# Substitutions in a minibinder against a Saccharothrix ATP-binding protein

The starting design is a 64-residue minibinder that lays an N-terminal loop and two helices against an ATP-binding protein from Saccharothrix, possibly a single domain of it.

Target sequence: MTAGQDTVVLVVQDEDATSPEEVARWLREHLEGWAGFDVLLVGLVVGELYDNARRHGSPPYVLELVLDRWREALVVSVRDRAVRRAAPWRTAAGLLLVDGLSARWGVLTQAAFTTVWAELVFED

Starting design: PPAFLEPPPSGFSPEEIREILLEGRRKAFRVLGLEEAVEFLRSLADALAYDPAKAEELIRFIKQ

The predicted pose of the binder on its target:
Amino acid sequence: MTAGQDTVVLVVQDEDATSPEEVARWLREHLEGWAGFDVLLVGLVVGELYDNARRHGSPPYVLELVLDRWREALVVSVRDRAVRRAAPWRTAAGLLLVDGLSARWGVLTQAAFTTVWAELVFED
Amino acid sequence: PPAFLEPPPSGFSPEEIREILLEGRRKAFRVLGLEEAVEFLRSLADALAYDPAKAEELIRFIKQ
């Protein structure tokens, strides 16, 4: 257990085995007790990141939630297996949504993997 | 934000899009159901990227 931080991971080996609805259920299970709109906001962002990974990368997809209790923030990320050059991230409506709804977000490229992460901060 | 995020063709800046989406989220969370709010936010983001006339309609809803 890391102090002030909890991590939850879902590994999707086969795109056919895990639907967007199943990802949404996974989120609800691990965000139990959260306000319904906060869970939906997380689902919206994770869904866009997952759609991006499926569109531009290949399995396994690694979905990760990192809860930072000190800052009341959640970092969500999706890693895909992709051979990507350092090309600009092509802008789609989903990425603009992620940019507009997250406090910060970014892309990590590591050899054969690409990870897109977003930090969500919840305040009323 | 990442340095390679390209401006959308609509003419809205990323900063404008952030402000509008934040206001849209607040409005949708107050007046729409959960699924409707998600659909609204996706529609708003799409319009802010590609359809400024539609975006203006949705912004009008936000400001009601």

The binder's loop runs past target T91, L96 and W105. Helix 1 sets L21 against target L97 and F29 against target F37, while R18 forms a salt bridge with target D99. Helix 2 covers target L40, L44 and A93.

All structures and outcomes here come from computation, not measurement. Each step modifies the baseline, meaning the best design so far, and substitutions made together share the outcome. Residues belong to the binder unless marked as the target's.

## Step 1: F4E + P14N + F29R

Versus the starting baseline, F4E + P14N + F29R is predicted to bind far better. On helix 1, R29 keeps phenylalanine's contact with target F37 and adds a salt bridge to target D38: arginine offers both a long stem for packing and a charged tip. In the loop, E4 and E6 gain backbone hydrogen bonds to target W89, while position 14 stays peripheral. This variant becomes the baseline.

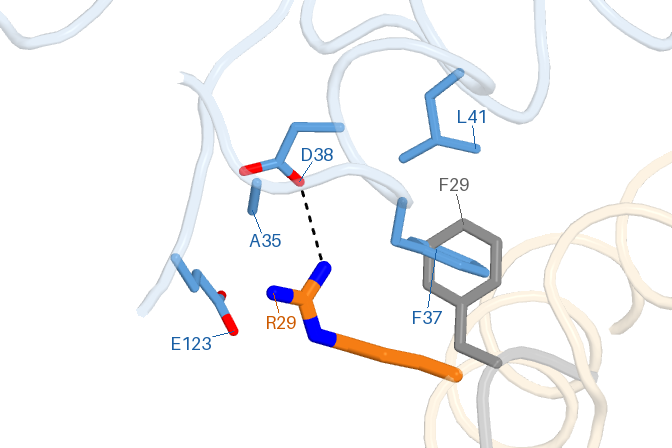
F29R beside target F37 and D38, with the old side chain gray, the new one orange and target residues blue. Throughout, dashed lines are the polar contacts of just the one model drawn; a bond that most other predictions lack is treated as absent in the text.

## Step 2: L5V + R29V

The L5V + R29V variant should bind far less tightly than the baseline. L5 reaches target L95, L96, D99 and W105, whereas the shorter valine reaches only the tryptophan. V29 still meets target F37 but cannot form the salt bridge, and the loop's bonds to target W89 disappear.

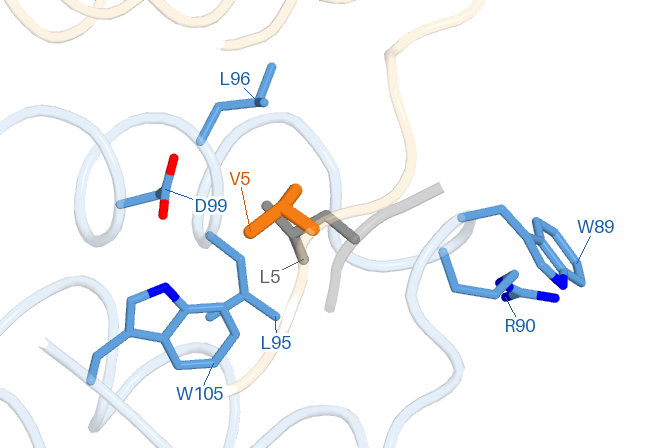
L5V near target L95, L96, D99 and W105.

## Step 3: P2F + E6D + L34Y

Judged against the baseline, the predicted hold of P2F + E6D + L34Y is looser. Y34 covers the same target residues as leucine, and F2 finds target R104. However, D6 loses glutamate's packing against target P88, and both backbone bonds to target W89 go, which may outweigh the gains.

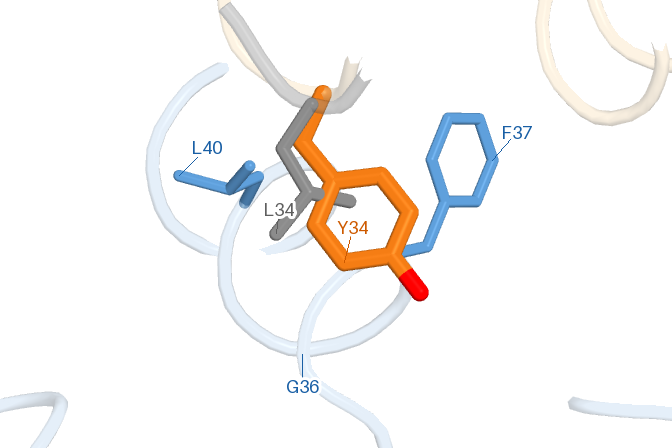
L34Y beside target G36, F37 and L40.

## Step 4: E4V + L5M + L41I

The predicted affinity of E4V + L5M + L41I trails the baseline's by a wide margin. I41 adds target L40 to its contacts, but the binder shifts. Of leucine's partners, M5 retains only target L96, and the loop gives up its hydrogen bonds to target W89 and T91.

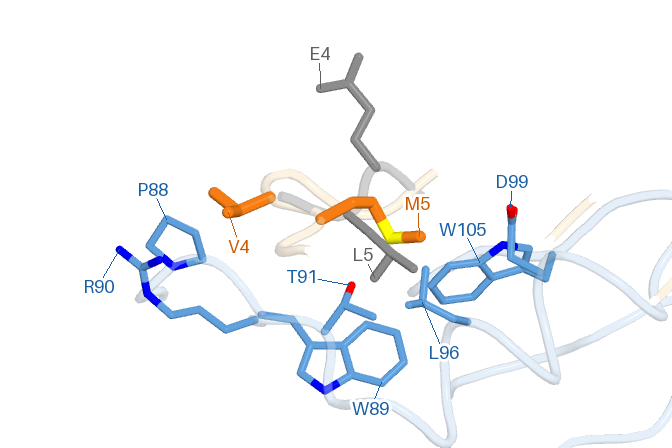
L5M and E4V near target W89, T91 and L96.

## Step 5: P2D + L5Q + N14V

Versus the baseline, P2D + L5Q + N14V is predicted to bind about equally well. Polar Q5 abandons leucine's packing and the loop loses backbone bonds, while R25 gains a hydrogen bond to the backbone of target L101. The contacts do not readily explain the tie. The baseline stays.

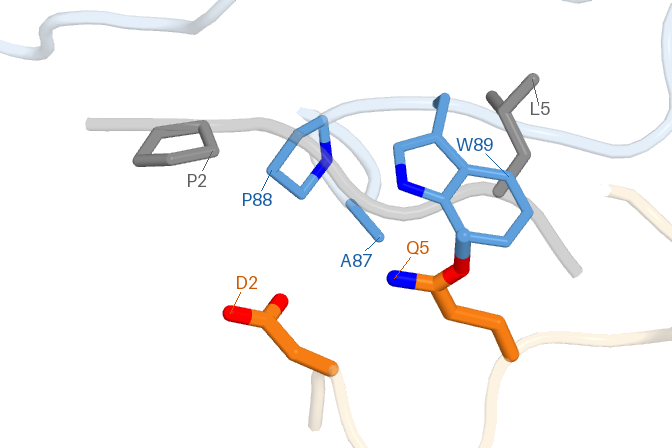
L5Q and P2D near target P88 and W89, with the old binder overlaid on the new pose.

## Step 6: L5P + R18G + L21A

The L5P + R18G + L21A variant should bind far less tightly, and the prediction cannot place it reliably. It removes the arginine that pairs with target D99 and two leucines that lie against the same target helix. Glycine may also destabilize helix 1.

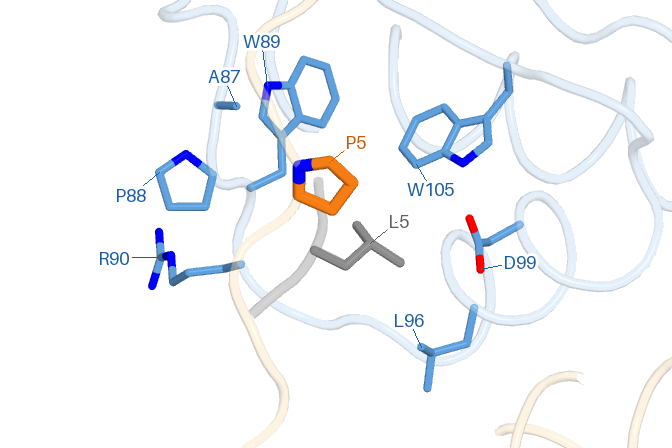
L5P near target L96, D99 and W105, with the variant overlaid on the baseline pose.

## Step 7: R18K + R29I + R42E

With R18K + R29I + R42E, the modelled hold is far looser. K18 bonds to the backbone of target S102 instead of pairing with target D99, so positive charge alone does not preserve that bridge. I29 loses the bridge to target D38, and E42 puts a negative charge near target E48, probably repelling it.

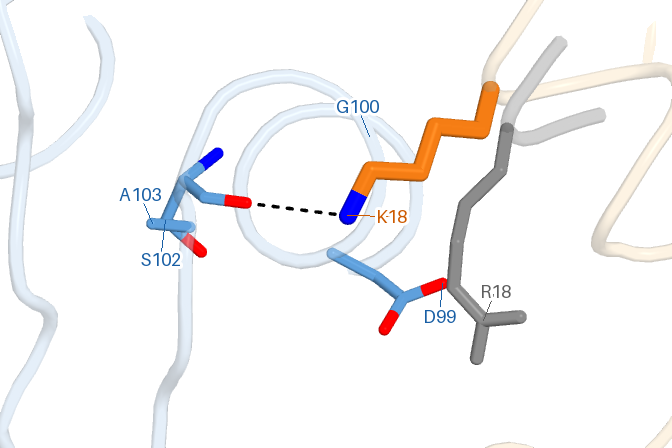
R18K beside target D99, G100 and S102.

## Step 8: L5Y + E6I + P7Y

The computed affinity of L5Y + E6I + P7Y falls far below the baseline's. No dependable pose emerges. Rewriting three consecutive residues may disturb the loop that seats L5 and aligns E6 with target W89.

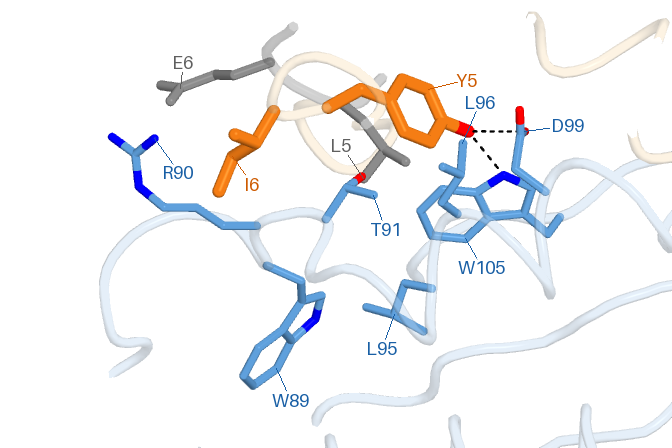
L5Y and E6I near target W89, T91 and W105.

## Step 9: P1N + R29M + A49Y

P1N + R29M + A49Y is predicted to bind far worse than the baseline. Where alanine meets only target A93, Y49 spreads from helix 2 over target T91, A92, A93 and L96. M29 keeps target F37 but loses the salt bridge, a plausible cost that the added contacts fail to repay.

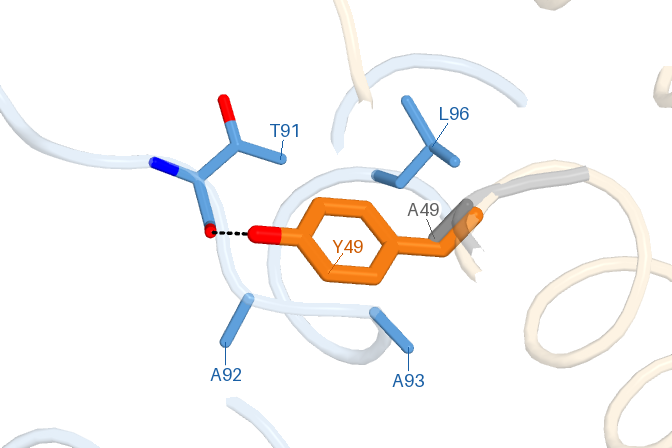
A49Y beside target T91, A92, A93 and L96.

## Step 10: P2V + A45W

The P2V + A45W variant should bind much less tightly. Position 2 remains marginal, while W45 extends beyond alanine's partner, target L97, to target A93, G94 and L96. The loop's bonds to target W89 and T91 give way to one with target R90, suggesting that the large ring disturbs the loop's seating.

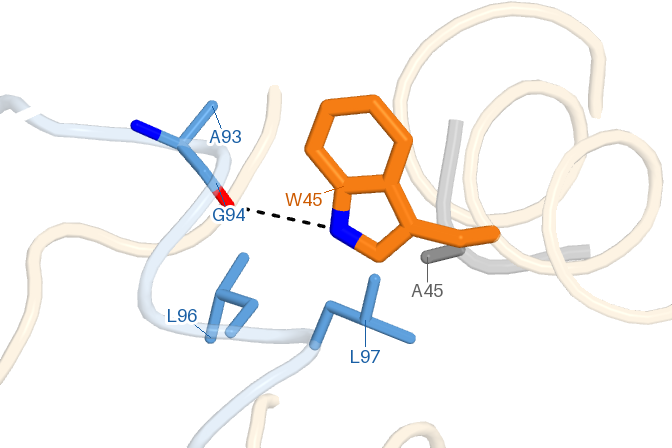
A45W beside target A93, G94, L96 and L97.

## Step 11: P2N + R18H + R29Y

Judged against the baseline, the expected hold of P2N + R18H + R29Y is far looser. N2 gains hydrogen bonds to target D99 and W105, but H18 and Y29 forfeit the salt bridges to target D99 and D38. Neutral contacts seem a poor exchange at these acidic sites.

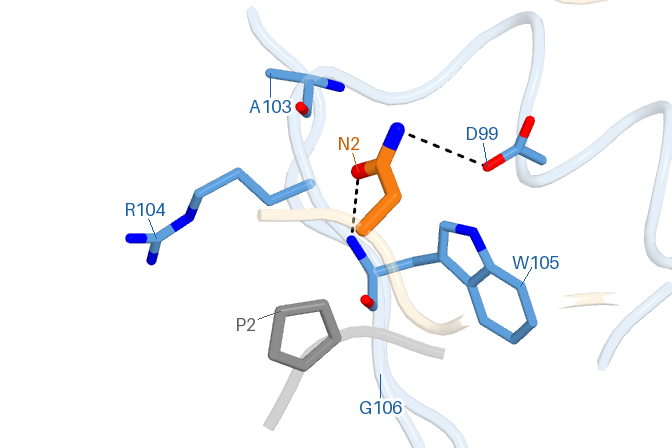
P2N near target D99 and W105.

## Step 12: I17V + L21I + R25I

The predicted affinity of I17V + L21I + R25I lags far behind the baseline's, with no trustworthy pose. The original residues form a face of helix 1 that covers target L96, L97 and L101. Their replacements are shorter or branch closer to the backbone, and may fit that surface poorly.

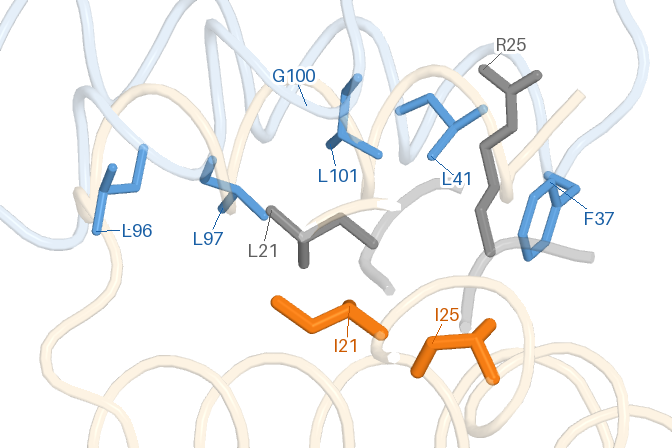
R25I and L21I near target F37, L97 and L101, with the variant overlaid on the baseline pose.

## Step 13: E4K + P8W

Versus the baseline, E4K + P8W is computed to bind far worse. It reverses a charge beside target P88 and replaces a compact proline at target T91 with a large ring. Either could unsettle the loop, but the placement is too uncertain to tell.

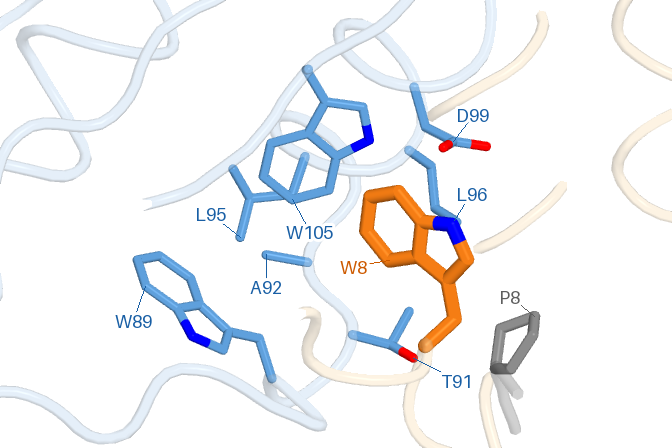
P8W near target T91 and L96, with the variant overlaid on the baseline pose.

## Step 14: L5R + L21F + Y50W

The L5R + L21F + Y50W variant should bind far less tightly, and it too lacks a reliable pose. R5 brings charge to a largely hydrophobic site, and F21 may crowd target L97 and G100. W50 enlarges a residue that only grazes the target in the baseline.

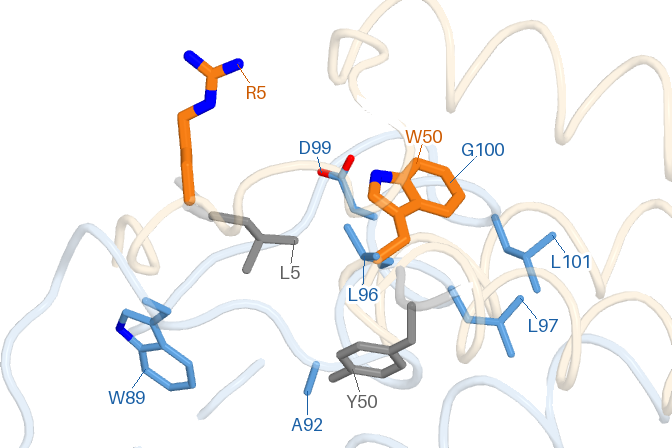
L5R and Y50W near target W89, A92 and L96, with the variant overlaid on the baseline pose.

## Step 15: P8Q + L22R + R42K

The modelled hold of P8Q + L22R + R42K is firmer than the baseline's. L22 has no lasting contact, whereas R22 hydrogen-bonds to the backbone of target G100 and S102. Arginine suits such a helix end, where carbonyls are often exposed. Position 8 trades target T91 for target L96, K42 keeps target L44, and R29 adds a bridge to target D124. This variant becomes the baseline.

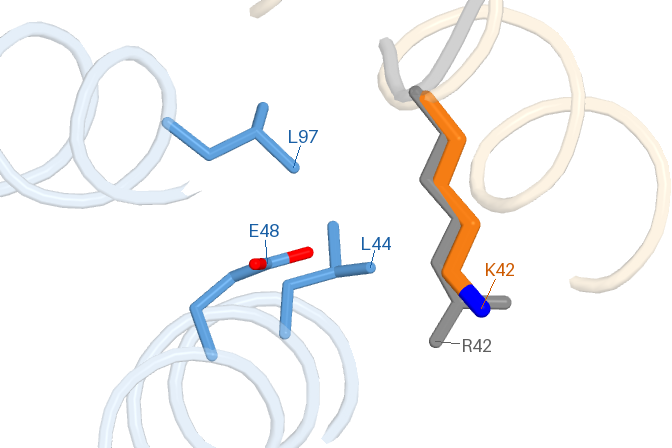
R42K beside target L44, E48 and L97.

## Step 16: A3L + N14L + R22V

The predicted affinity of A3L + N14L + R22V trails that of the new baseline. L3 extends alanine's packing to target W89 and V107, and L14 stays peripheral. Valine's side chain cannot make R22's hydrogen bonds, and R29's bridge to target D124 also goes, which may explain the decline.

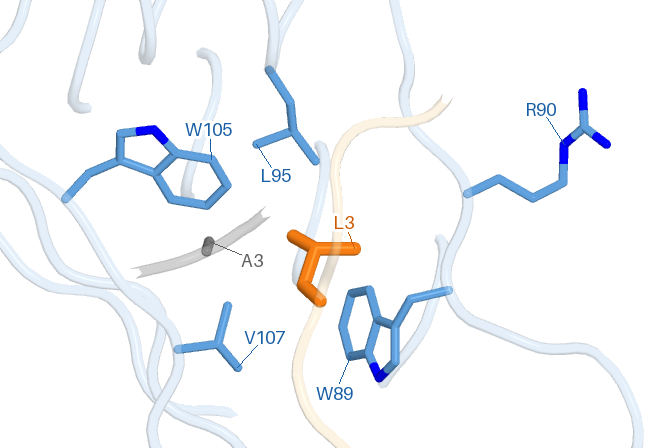
A3L near target W89, W105 and V107, with the old binder overlaid on the new pose.

## Step 17: P2L + R25F + R29N

P2L + R25F + R29N is expected to bind far worse than the baseline. L2 gains target R104 and W117, but F25 loses target L101, and short, neutral N29 bridges to neither target D38 nor target D124. Once more, new packing appears not to make up for lost arginines.

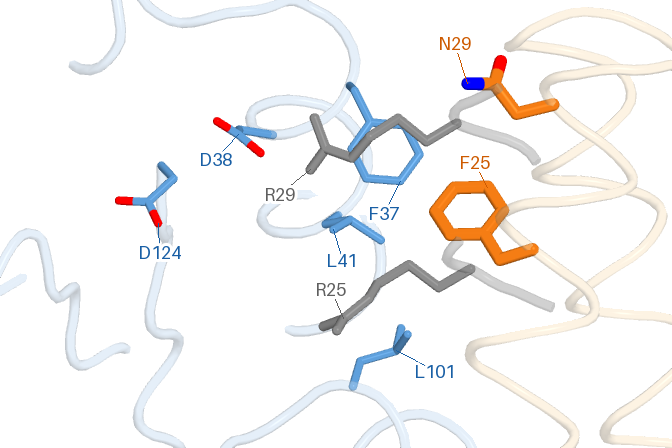
R25F and R29N near target F37, D38, L101 and D124.

## Step 18: Q8P + V38E

The Q8P + V38E variant should bind more tightly than the baseline. The restored proline touches both target T91 and L96, where glutamine packs only against the latter, and it may stiffen the loop. On helix 2, E38 rests against target L40 as valine does, with no new salt bridge. Both substitutions are kept.

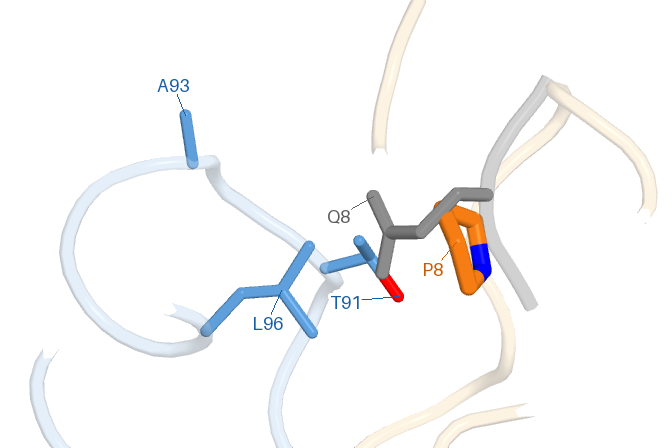
Q8P beside target T91, A93 and L96.

## The final design: F4E + P14N + L22R + F29R + V38E + R42K

The step 18 variant ranks best overall, with a confidently modelled interface and far better predicted binding than the start.

Final sequence: PPAELEPPPSGFSNEEIREILREGRRKARRVLGLEEAEEFLKSLADALAYDPAKAEELIRFIKQ

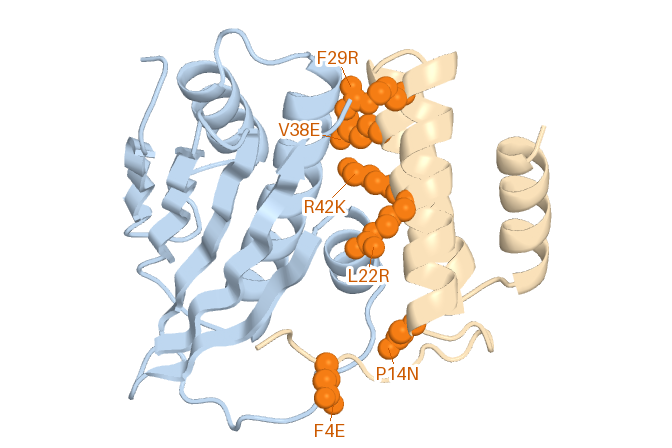
The final complex, with the target pale blue, the binder pale orange and side chains that differ from the start as orange spheres.

## What this target wants from a binder

The predictions favor a hydrophobic center of moderately sized side chains: I17 and L21 against target L96 and L97, L34 against target F37, L41 against target L44, and small alanines at 45 and 49. Variants with large aromatics at those alanines gain contacts yet rank far lower.

Around that center they favor arginines on helix 1. R18 pairs with target D99, R22 bonds to the backbone of target G100 and S102, R25 lies across target F37, L41 and L101, and R29 combines packing with bridges to target D38 and D124. Every variant that replaces one of them ranks lower, although none tests that substitution alone.

They also favor a loop whose backbone pairs with target W89, with glutamates at 4 and 6, proline at 8 and leucine at 5, though one variant with glutamine at 5 holds level. The changes to avoid are those that remove the helix 1 arginines, place an acid next to target E48, or add bulk at the expense of the loop's backbone pairing.